The target is ferredoxin from Mycobacterium sp.

Target sequence: MSTNTAEVSVDPEICMGSGTCIAVAPELFEIGEDGTARPRQPFVEAGQQLNMAVNRCPAGAIRSALAPSP

Starting antibody Fv, numbered sequentially along each chain: VH: QVQLVQSGAELKKPGASVKLSCKASGYTFTDDLMSWVKQATGQGLEWIGEIVPLTGIAYYNEKFKGRATLTADKSTSTAYMELRSLRSEDSAVYFCARFDTKGRIYIWGTGTTVTVSS VL: DIQMTQSPSSLSASVGDRVTITCKASDHIFRELAWYQQKPGQAPRLLISGASTLQTGVPSRFSGSGTGKDYTLTISSLQPEDFATYYCQQYFRIISTFGGGTKVEIK

This is the structural model for those sequences.
């Protein structure tokens, strides 16, 4: 399915201090090997869970942008 | 119009359980989060926990861990808080509060009074 | 968990006074802080979110400021209807916490 995908990145200081992105969207975010929060994949399905994580997390913690259609 | 309609007053004996409800309307229930807050008479606000209705996962203040359970029913847009092993110090008003992810603010219900007395 | 230390616990002031209430967080909360007003028998009323964003319908005499761990609510000219208890709340973490409250009494 050609999809609404979003490119996602995290601010490691804000995300680690807050923990909310992992709490709200554990399917999209993880604790990396270096102990910092990061997206499980750099492109994820845009949708309800991603929006909730972006908006529940502190301002600037998560950046997302819709990926161009192929 | 957004509303959080909470269930009616409860009178309980020590050792009993209570399950409070918070019926949401006027928004997509699974877009947002739901918190619960305790306020004993003449006391401050004490955060109990927050549930993510989309996933059913809940997070708790350590003080209430093991006694409080948060659930959400997506089909009825209703959040629940169950408190077990009630004691007299559990007598309080209990609020539900929606975290509106669009506005990044909490919107509060009207509260439910729970009285625990022998 | 992040503790919120709110001060003072109570104060008395006259109409027209400038009132300042503070909250100190035990760790950085990155301005993810709300201020509430509560009158007896009511749910808290949101005044300010994001440390400094005034909510619709809240008089401009209310303002919020701060960063890091230290946050302030100011009422520039106290009015009779401002007699209430005020609370701060951090929502930086999923486990939220409130300050202990400040009861504002009119002299």
């Amino acid at each position: 399915m050609s999809t609404n995908t979003a490119e996602v990145s995290v601010d490691p200081e804000i995300c680690m201090g807050s923990g909310t992105c992992i709490a709200v969207a554990p399917e999209l975010f993880e604790i990396g090997e270096d102990g910092t929060a990061r997206p499980r994949q750099p492109f994820v399905e845009a949708g309800q869970q991603l929006n909730m994580a972006v908006n529940r997390c502190p301002a600037g913690a998560i950046r997302s942008a819709l990926a161009p259609s192929p | 119009q957004v509303q959080l309609v909470q269930s009616g007053a409860e009178l309980k004996k020590p050792g009993a359980s209570v399950k409070l409800s918070c019926k949401a309307s006027g928004y997509t229930f699974t877009d947002d989060l739901m918190s619960w807050v305790k306020q004993a008479t003449g006391q401050g606000l004490e955060w109990i926990g927050e549930i993510v209705p989309l996933t059913g996962i809940a997070y708790y203040n350590e003080k209430f861990k093991g006694r409080a359970t948060l659930t959400a029913d997506k089909s009825t847009s209703t959040a629940y808080m169950e408190l077990r092993s009630l004691r007299s110090e559990d007598s309080a008003v209990y609020f539900c509060a929606r975290f509106d992810t669009k506005g990044r603010i909490y919107i509060w219900g009207t509260g439910t009074t729970v009285t625990v007395s022998s | 968990d992040i503790q919120m230390t709110q001060s003072p616990s109570s104060l008395s002031a006259s109409v027209g006074d400038r009132v300042t209430i503070t909250c100190k967080a035990s760790d950085h909360i990155f301005r993810e802080l709300a201020w509430y007003q509560q009158k007896p028998g009511q749910a808290p009323r949101l005044l300010i979110s994001g440390a400094s964003t005034l909510q619709t319908g809240v008089p401009s005499r209310f303002s919020g400021s701060g960063t890091g761990k230290d946050y302030t609510l100011t009422i520039s000219s106290l009015q009779p209807e401002d007699f209430a208890t005020y609370y701060c709340q951090q929502y930086f973490r999923i486990i939220s916490t409130f300050g202990g409250g400040t009861k504002v009494e009119i002299k």

All structures and effects on binding are computed, and none has been measured.

The first variant places glycine in place of L:Arg93 (H: and L: mark the antibody's heavy and light chains; target residues have no prefix). This CDR-L3 arginine rests against Ser18 and hydrogen-bonds to the Gly17 backbone and, through its own backbone, to Arg56. What the mutation does is improve predicted binding. Glycine makes little contact, but L:Ile94 gains a backbone hydrogen bond with Ser18, L:Phe92 reaches Ile14 and H:Ile57 meets Pro26, while some other contacts lapse. Removing a bulky cation near Arg56 may let the loop settle better. This becomes the parent sequence, which later variants build on until one surpasses it.

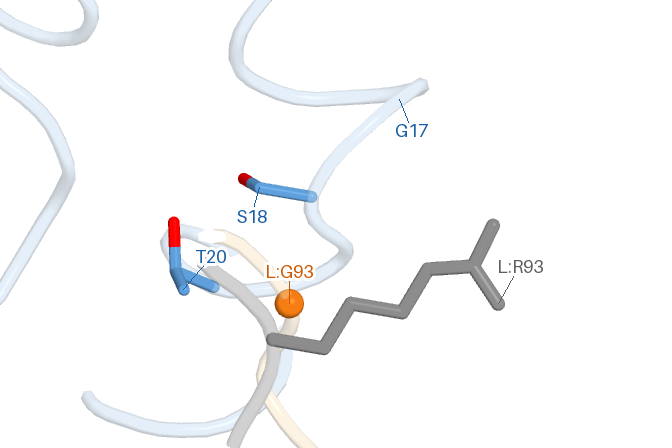
Glycine in place of L:Arg93 beside Gly17, Ser18 and Thr20, with the old side chain gray, the new one orange and target residues blue. Each close-up shows one of several predicted models, with close polar atoms joined by dashes; the discussion ignores those that don't recur across predictions.

Next come isoleucine in place of H:Leu33, which contacts Met52 and Arg56 from CDR-H1, and phenylalanine in place of H:Leu54, which contacts Gln48 and Gln49 from CDR-H2. The outcome is a predicted loss of binding. Isoleucine trades Met52 for Val24, phenylalanine picks up Met52, and the Pro26 and Ile14 contacts disappear. The new shapes may shift the fit, though neither mutation is isolated.

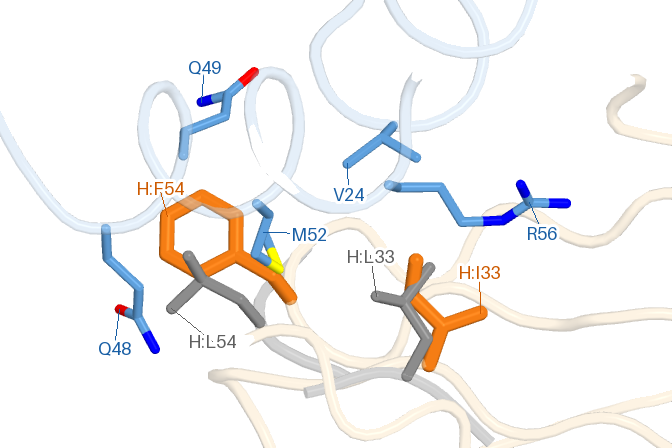
Isoleucine in place of H:Leu33 and phenylalanine in place of H:Leu54, with Val24, Gln48, Gln49, Met52 and Arg56.

Another variant combines asparagine in place of H:Thr28, which grazes Gln48, with phenylalanine in place of H:Tyr59, which now only brushes Ala23 and Val24. Predicted affinity improves. Asparagine stays peripheral, phenylalanine settles against Val24, and L:Glu32 gains a hydrogen bond to the Ala59 backbone. A ring without a hydroxyl plausibly suits this nonpolar patch, but the credit cannot be divided. Both mutations enter the parent sequence.

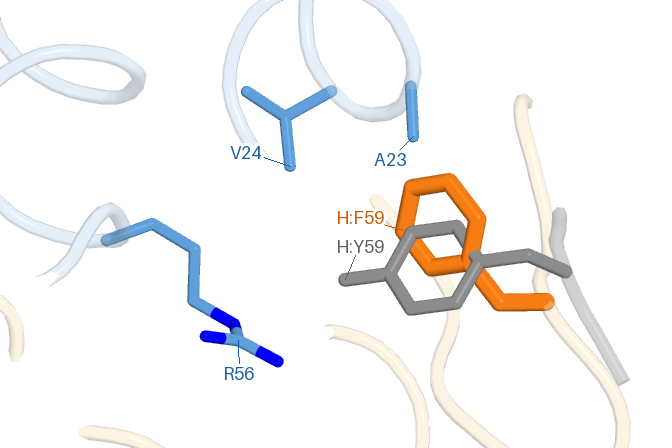
Phenylalanine in place of H:Tyr59, with Ala23, Val24 and Arg56.

Glutamine in place of L:Ile94 alters a residue that covers Gly19, Thr20 and Ala23 and shares a backbone hydrogen bond with Ser18. This variant is predicted to bind less well. Glutamine keeps the Ser18 bond and Ala23 contact and adds a backbone bond to Thr20, but no longer packs against Gly19 or Thr20. Isoleucine's compact, nonpolar shape appears to matter more than the added bond.

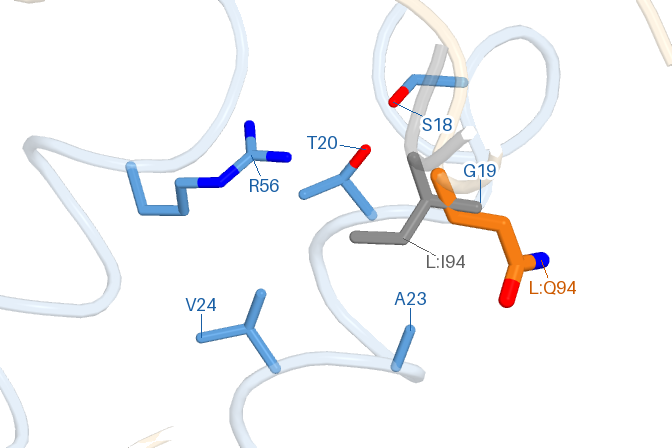
Glutamine in place of L:Ile94, with Ser18, Gly19, Thr20, Ala23, Val24 and Arg56.

Arginine in place of H:Phe59 replaces the ring lying against Val24. Computed affinity is lower than that of the parent sequence. The arginine gives up this packing and brings a positive charge close to Arg56, so repulsion probably adds to the cost.

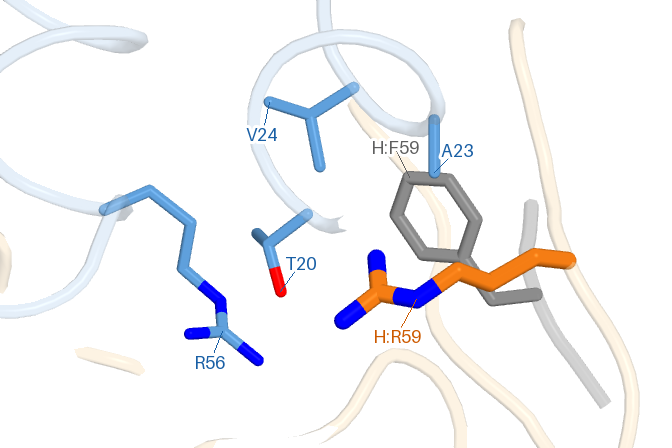
Arginine in place of H:Phe59, with Thr20, Ala23, Val24 and Arg56.

Glutamate in place of H:Phe99 changes a CDR-H3 residue that lies against Arg56. Predicted affinity decreases sharply, and the complex cannot be modeled reliably. Although glutamate complements the arginine's charge, an aromatic face may serve better here, particularly as H:Glu50 already supplies a salt bridge.

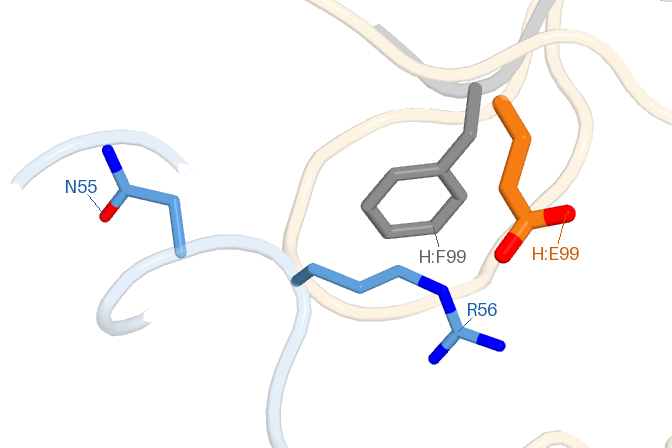
Glutamate in place of H:Phe99, overlaid on the parent's pose, with Asn55 and Arg56.

Glycine in place of H:Asp31 removes a CDR-H1 side chain at a position that hydrogen-bonds to Gln48. The mutation greatly reduces predicted binding and leaves no dependable binding geometry. Loss of the polar contact or added loop flexibility could be responsible.

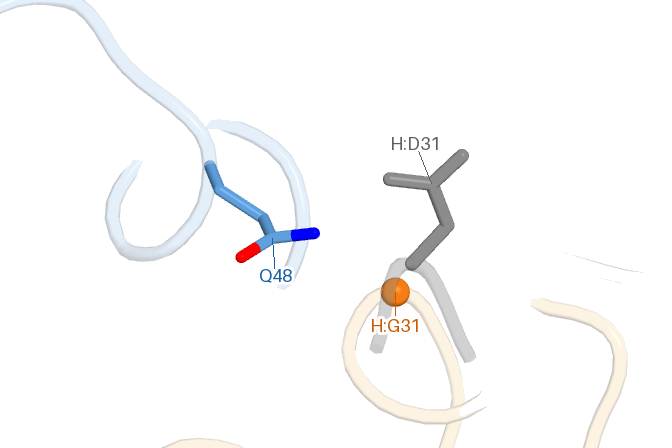
Glycine in place of H:Asp31, with Gln48.

In CDR-H2, aspartate in place of H:Ile57 is paired with isoleucine in place of H:Phe59; the original residues contact Pro26 and Val24, respectively. The outcome is a large predicted loss of binding, with the antibody's placement uncertain. A charge facing proline and a smaller group over valine could each weaken this hydrophobic patch.

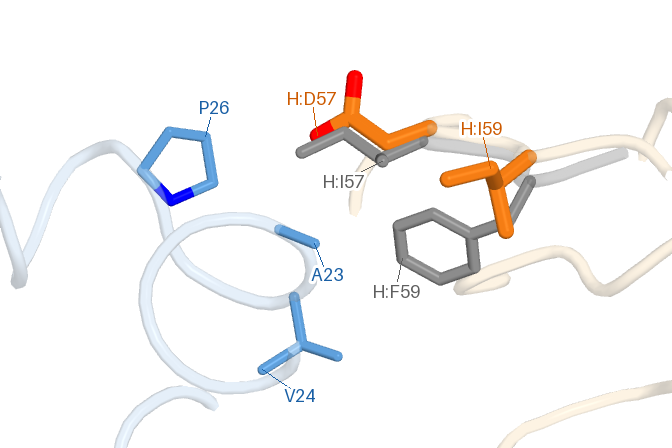
Aspartate in place of H:Ile57 and isoleucine in place of H:Phe59, overlaid on the parent's pose, with Ala23, Val24 and Pro26.

Serine in place of H:Asp31, a partner of Gln48, accompanies glutamine in place of L:Glu32, which touches Pro58 and bonds to the Ala59 backbone from CDR-L1. Predicted affinity worsens. Serine preserves the hydrogen bond to Gln48, whereas glutamine makes no lasting contact and L:Phe92 leaves Ile14. This suggests a light-chain cause without establishing one.

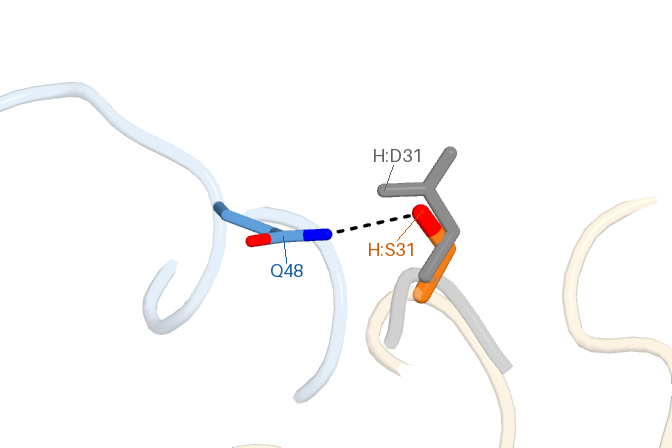
Serine in place of H:Asp31, with Gln48.

Glycine in place of H:Leu54 removes the side chain resting on Gln48 and Gln49. The variant is predicted to bind far less well. Glycine does not engage the target, and the backbone bond from H:Thr30 to Gln48 is lost, as is the bond from L:Glu32 to Ala59. Leucine probably steadies the heavy chain against this helix.

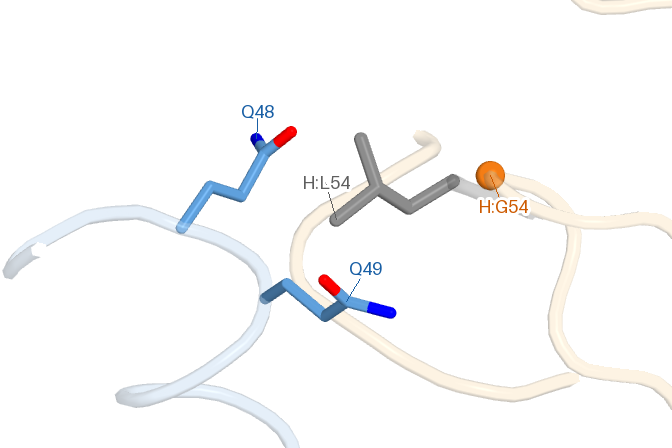
Glycine in place of H:Leu54, with Gln48 and Gln49.

Serine in place of L:Phe92 replaces a ring that spans Ile14, Gly17, Ser18 and Pro58. Computed affinity is much lower than the parent's. Serine bonds to Thr20 through its backbone and L:Phe30 takes up Ile14 and Pro58, but L:Ile94 loses its Ser18 bond and Gly19 contact. The large ring seems to hold CDR-L3 in position.

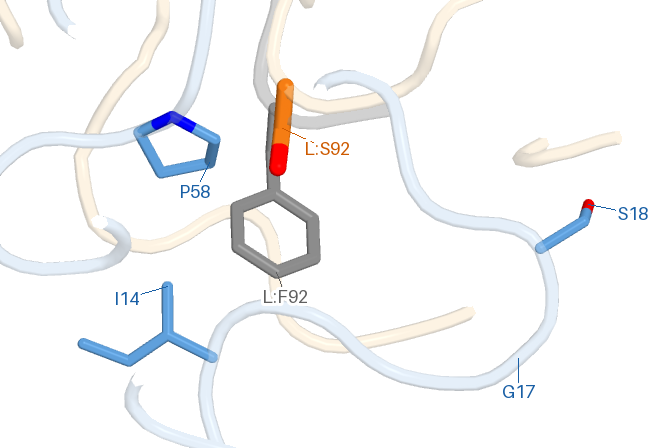
Serine in place of L:Phe92, with Ile14, Gly17, Ser18 and Pro58.

Aspartate in place of L:Glu32, which contacts Pro58 and Ala59, is combined with phenylalanine in place of L:Ile94, which contacts Ser18, Gly19, Thr20 and Ala23. Predicted affinity decreases steeply. Phenylalanine retains the isoleucine's contacts, while aspartate only skims Pro58 and misses Ala59. The shorter acid may lack the reach, although a cost from the bulkier ring cannot be excluded.

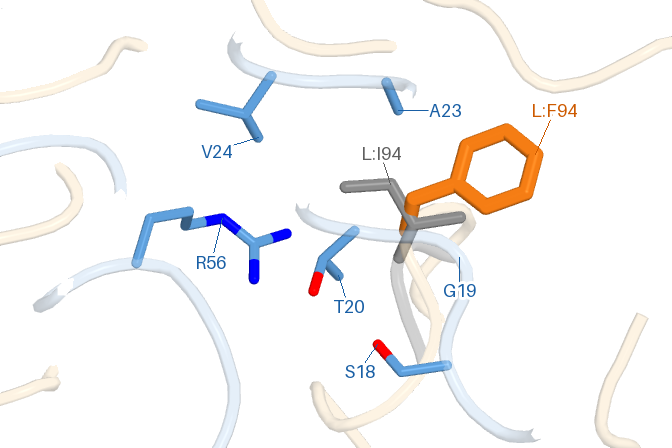
Phenylalanine in place of L:Ile94, with Ser18, Gly19, Thr20, Ala23, Val24 and Arg56.

Glutamine in place of H:Leu33 puts a polar group at a position touching Met52 and Arg56. The mutation strongly reduces predicted binding. Glutamine keeps only the Arg56 contact, and H:Arg104 now lies close to that like-charged residue. Isoleucine here also lost Met52, so leucine's shape may matter as well as its hydrophobicity.

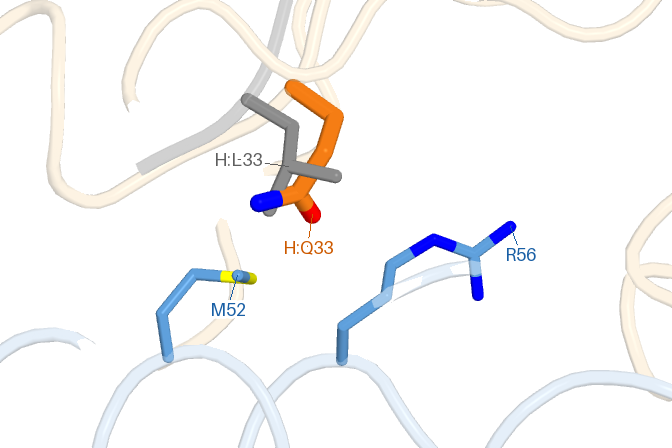
Glutamine in place of H:Leu33, with Met52 and Arg56.

Valine in place of H:Thr30, which bonds to Gln48 through both backbone and side chain, is paired with aspartate in place of H:Glu50, the salt-bridge partner of Arg56. The outcome is a major predicted loss of binding, and no trustworthy structure emerges. Valine lacks the hydroxyl and aspartate may fall short of the arginine; either could explain the result.

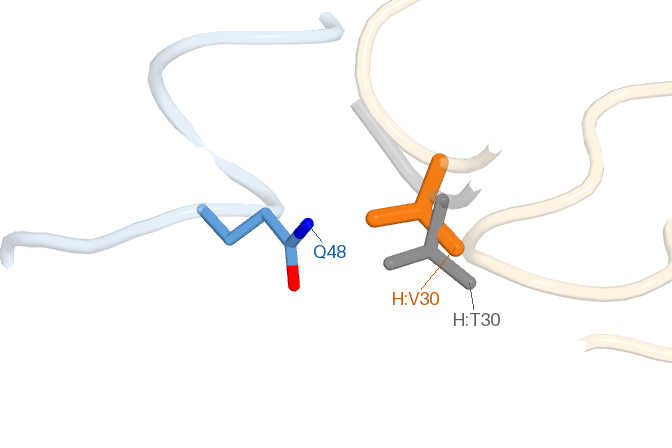
Valine in place of H:Thr30, overlaid on the parent's pose, with Gln48.

Aspartate in place of H:Asn28 and glutamate in place of L:Gly93 alter positions only loosely in touch with the target, the former at Gln48 and the latter at Ser18, Thr20 and Arg56. Predicted affinity worsens greatly. Both new residues remain marginal, so their own contacts explain little. However, L:Ile94 leaves Gly19 and H:Arg104 loses its bond to the Arg56 backbone. Together with the arginine result, this hints that L:93 accommodates long side chains poorly, though the aspartate may contribute.

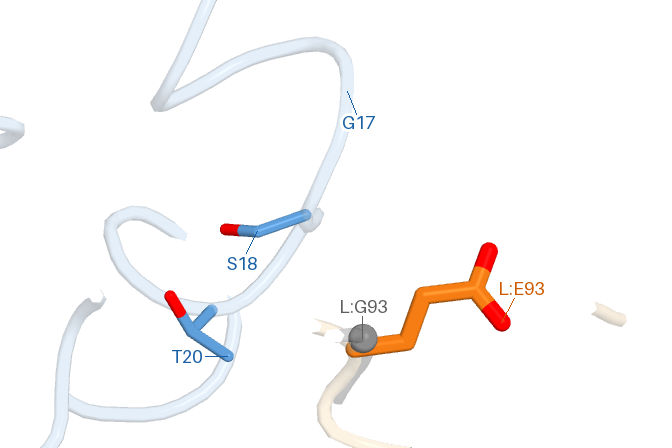
Glutamate in place of L:Gly93, with Gly17, Ser18 and Thr20.

Histidine in place of H:Val52 changes a CDR-H2 residue that sits against Met52 of the target. This variant is predicted to bind much more weakly, and its orientation on the target is unresolved. The larger, polar ring probably fits poorly in a space suited to valine.

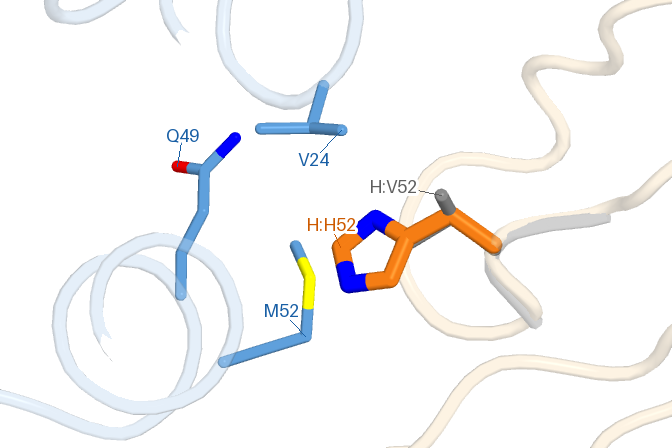
Histidine in place of H:Val52, overlaid on the parent's pose, with Val24, Gln49 and Met52.

The best design overall carries glycine in place of L:Arg93, asparagine in place of H:Thr28 and phenylalanine in place of H:Tyr59. It is predicted to bind far better than the starting antibody, and its interface is modeled with confidence.

Final sequence: VH: QVQLVQSGAELKKPGASVKLSCKASGYNFTDDLMSWVKQATGQGLEWIGEIVPLTGIAFYNEKFKGRATLTADKSTSTAYMELRSLRSEDSAVYFCARFDTKGRIYIWGTGTTVTVSS VL: DIQMTQSPSSLSASVGDRVTITCKASDHIFRELAWYQQKPGQAPRLLISGASTLQTGVPSRFSGSGTGKDYTLTISSLQPEDFATYYCQQYFGIISTFGGGTKVEIK

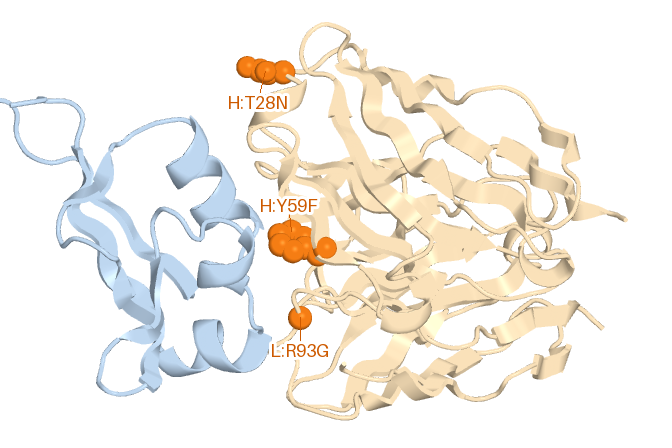
The final complex, with the target pale blue, the binder pale orange and side chains that differ from the start as orange spheres.

Against this ferredoxin, the predictions favor a binder that surrounds Arg56 with an aromatic ring at H:99, leucine at H:33 and glutamate at H:50, while H:Arg104 bonds to the backbone of Asn55, Arg56 and Cys57. The helix bearing Gln48, Gln49 and Met52 is best met by hydrogen-bonding residues at H:30 and H:31 and aliphatic ones at H:52 and H:54. Val24 and Pro26 suit the nonpolar H:Phe59 and H:Ile57. On the light chain, the models favor a large ring at L:92 over Ile14 and Pro58, glycine at L:93, isoleucine at L:94 along Gly19, Thr20 and Ala23, and glutamate at L:32 to reach Ala59. The preferences at H:30, H:50, H:57 and L:32 are less certain because they rest on paired mutations.

The predictions argue against extra positive charge near Arg56, polar groups at the hydrophobic contacts, long side chains at L:93, and trimming residues that pack against or bond to the target.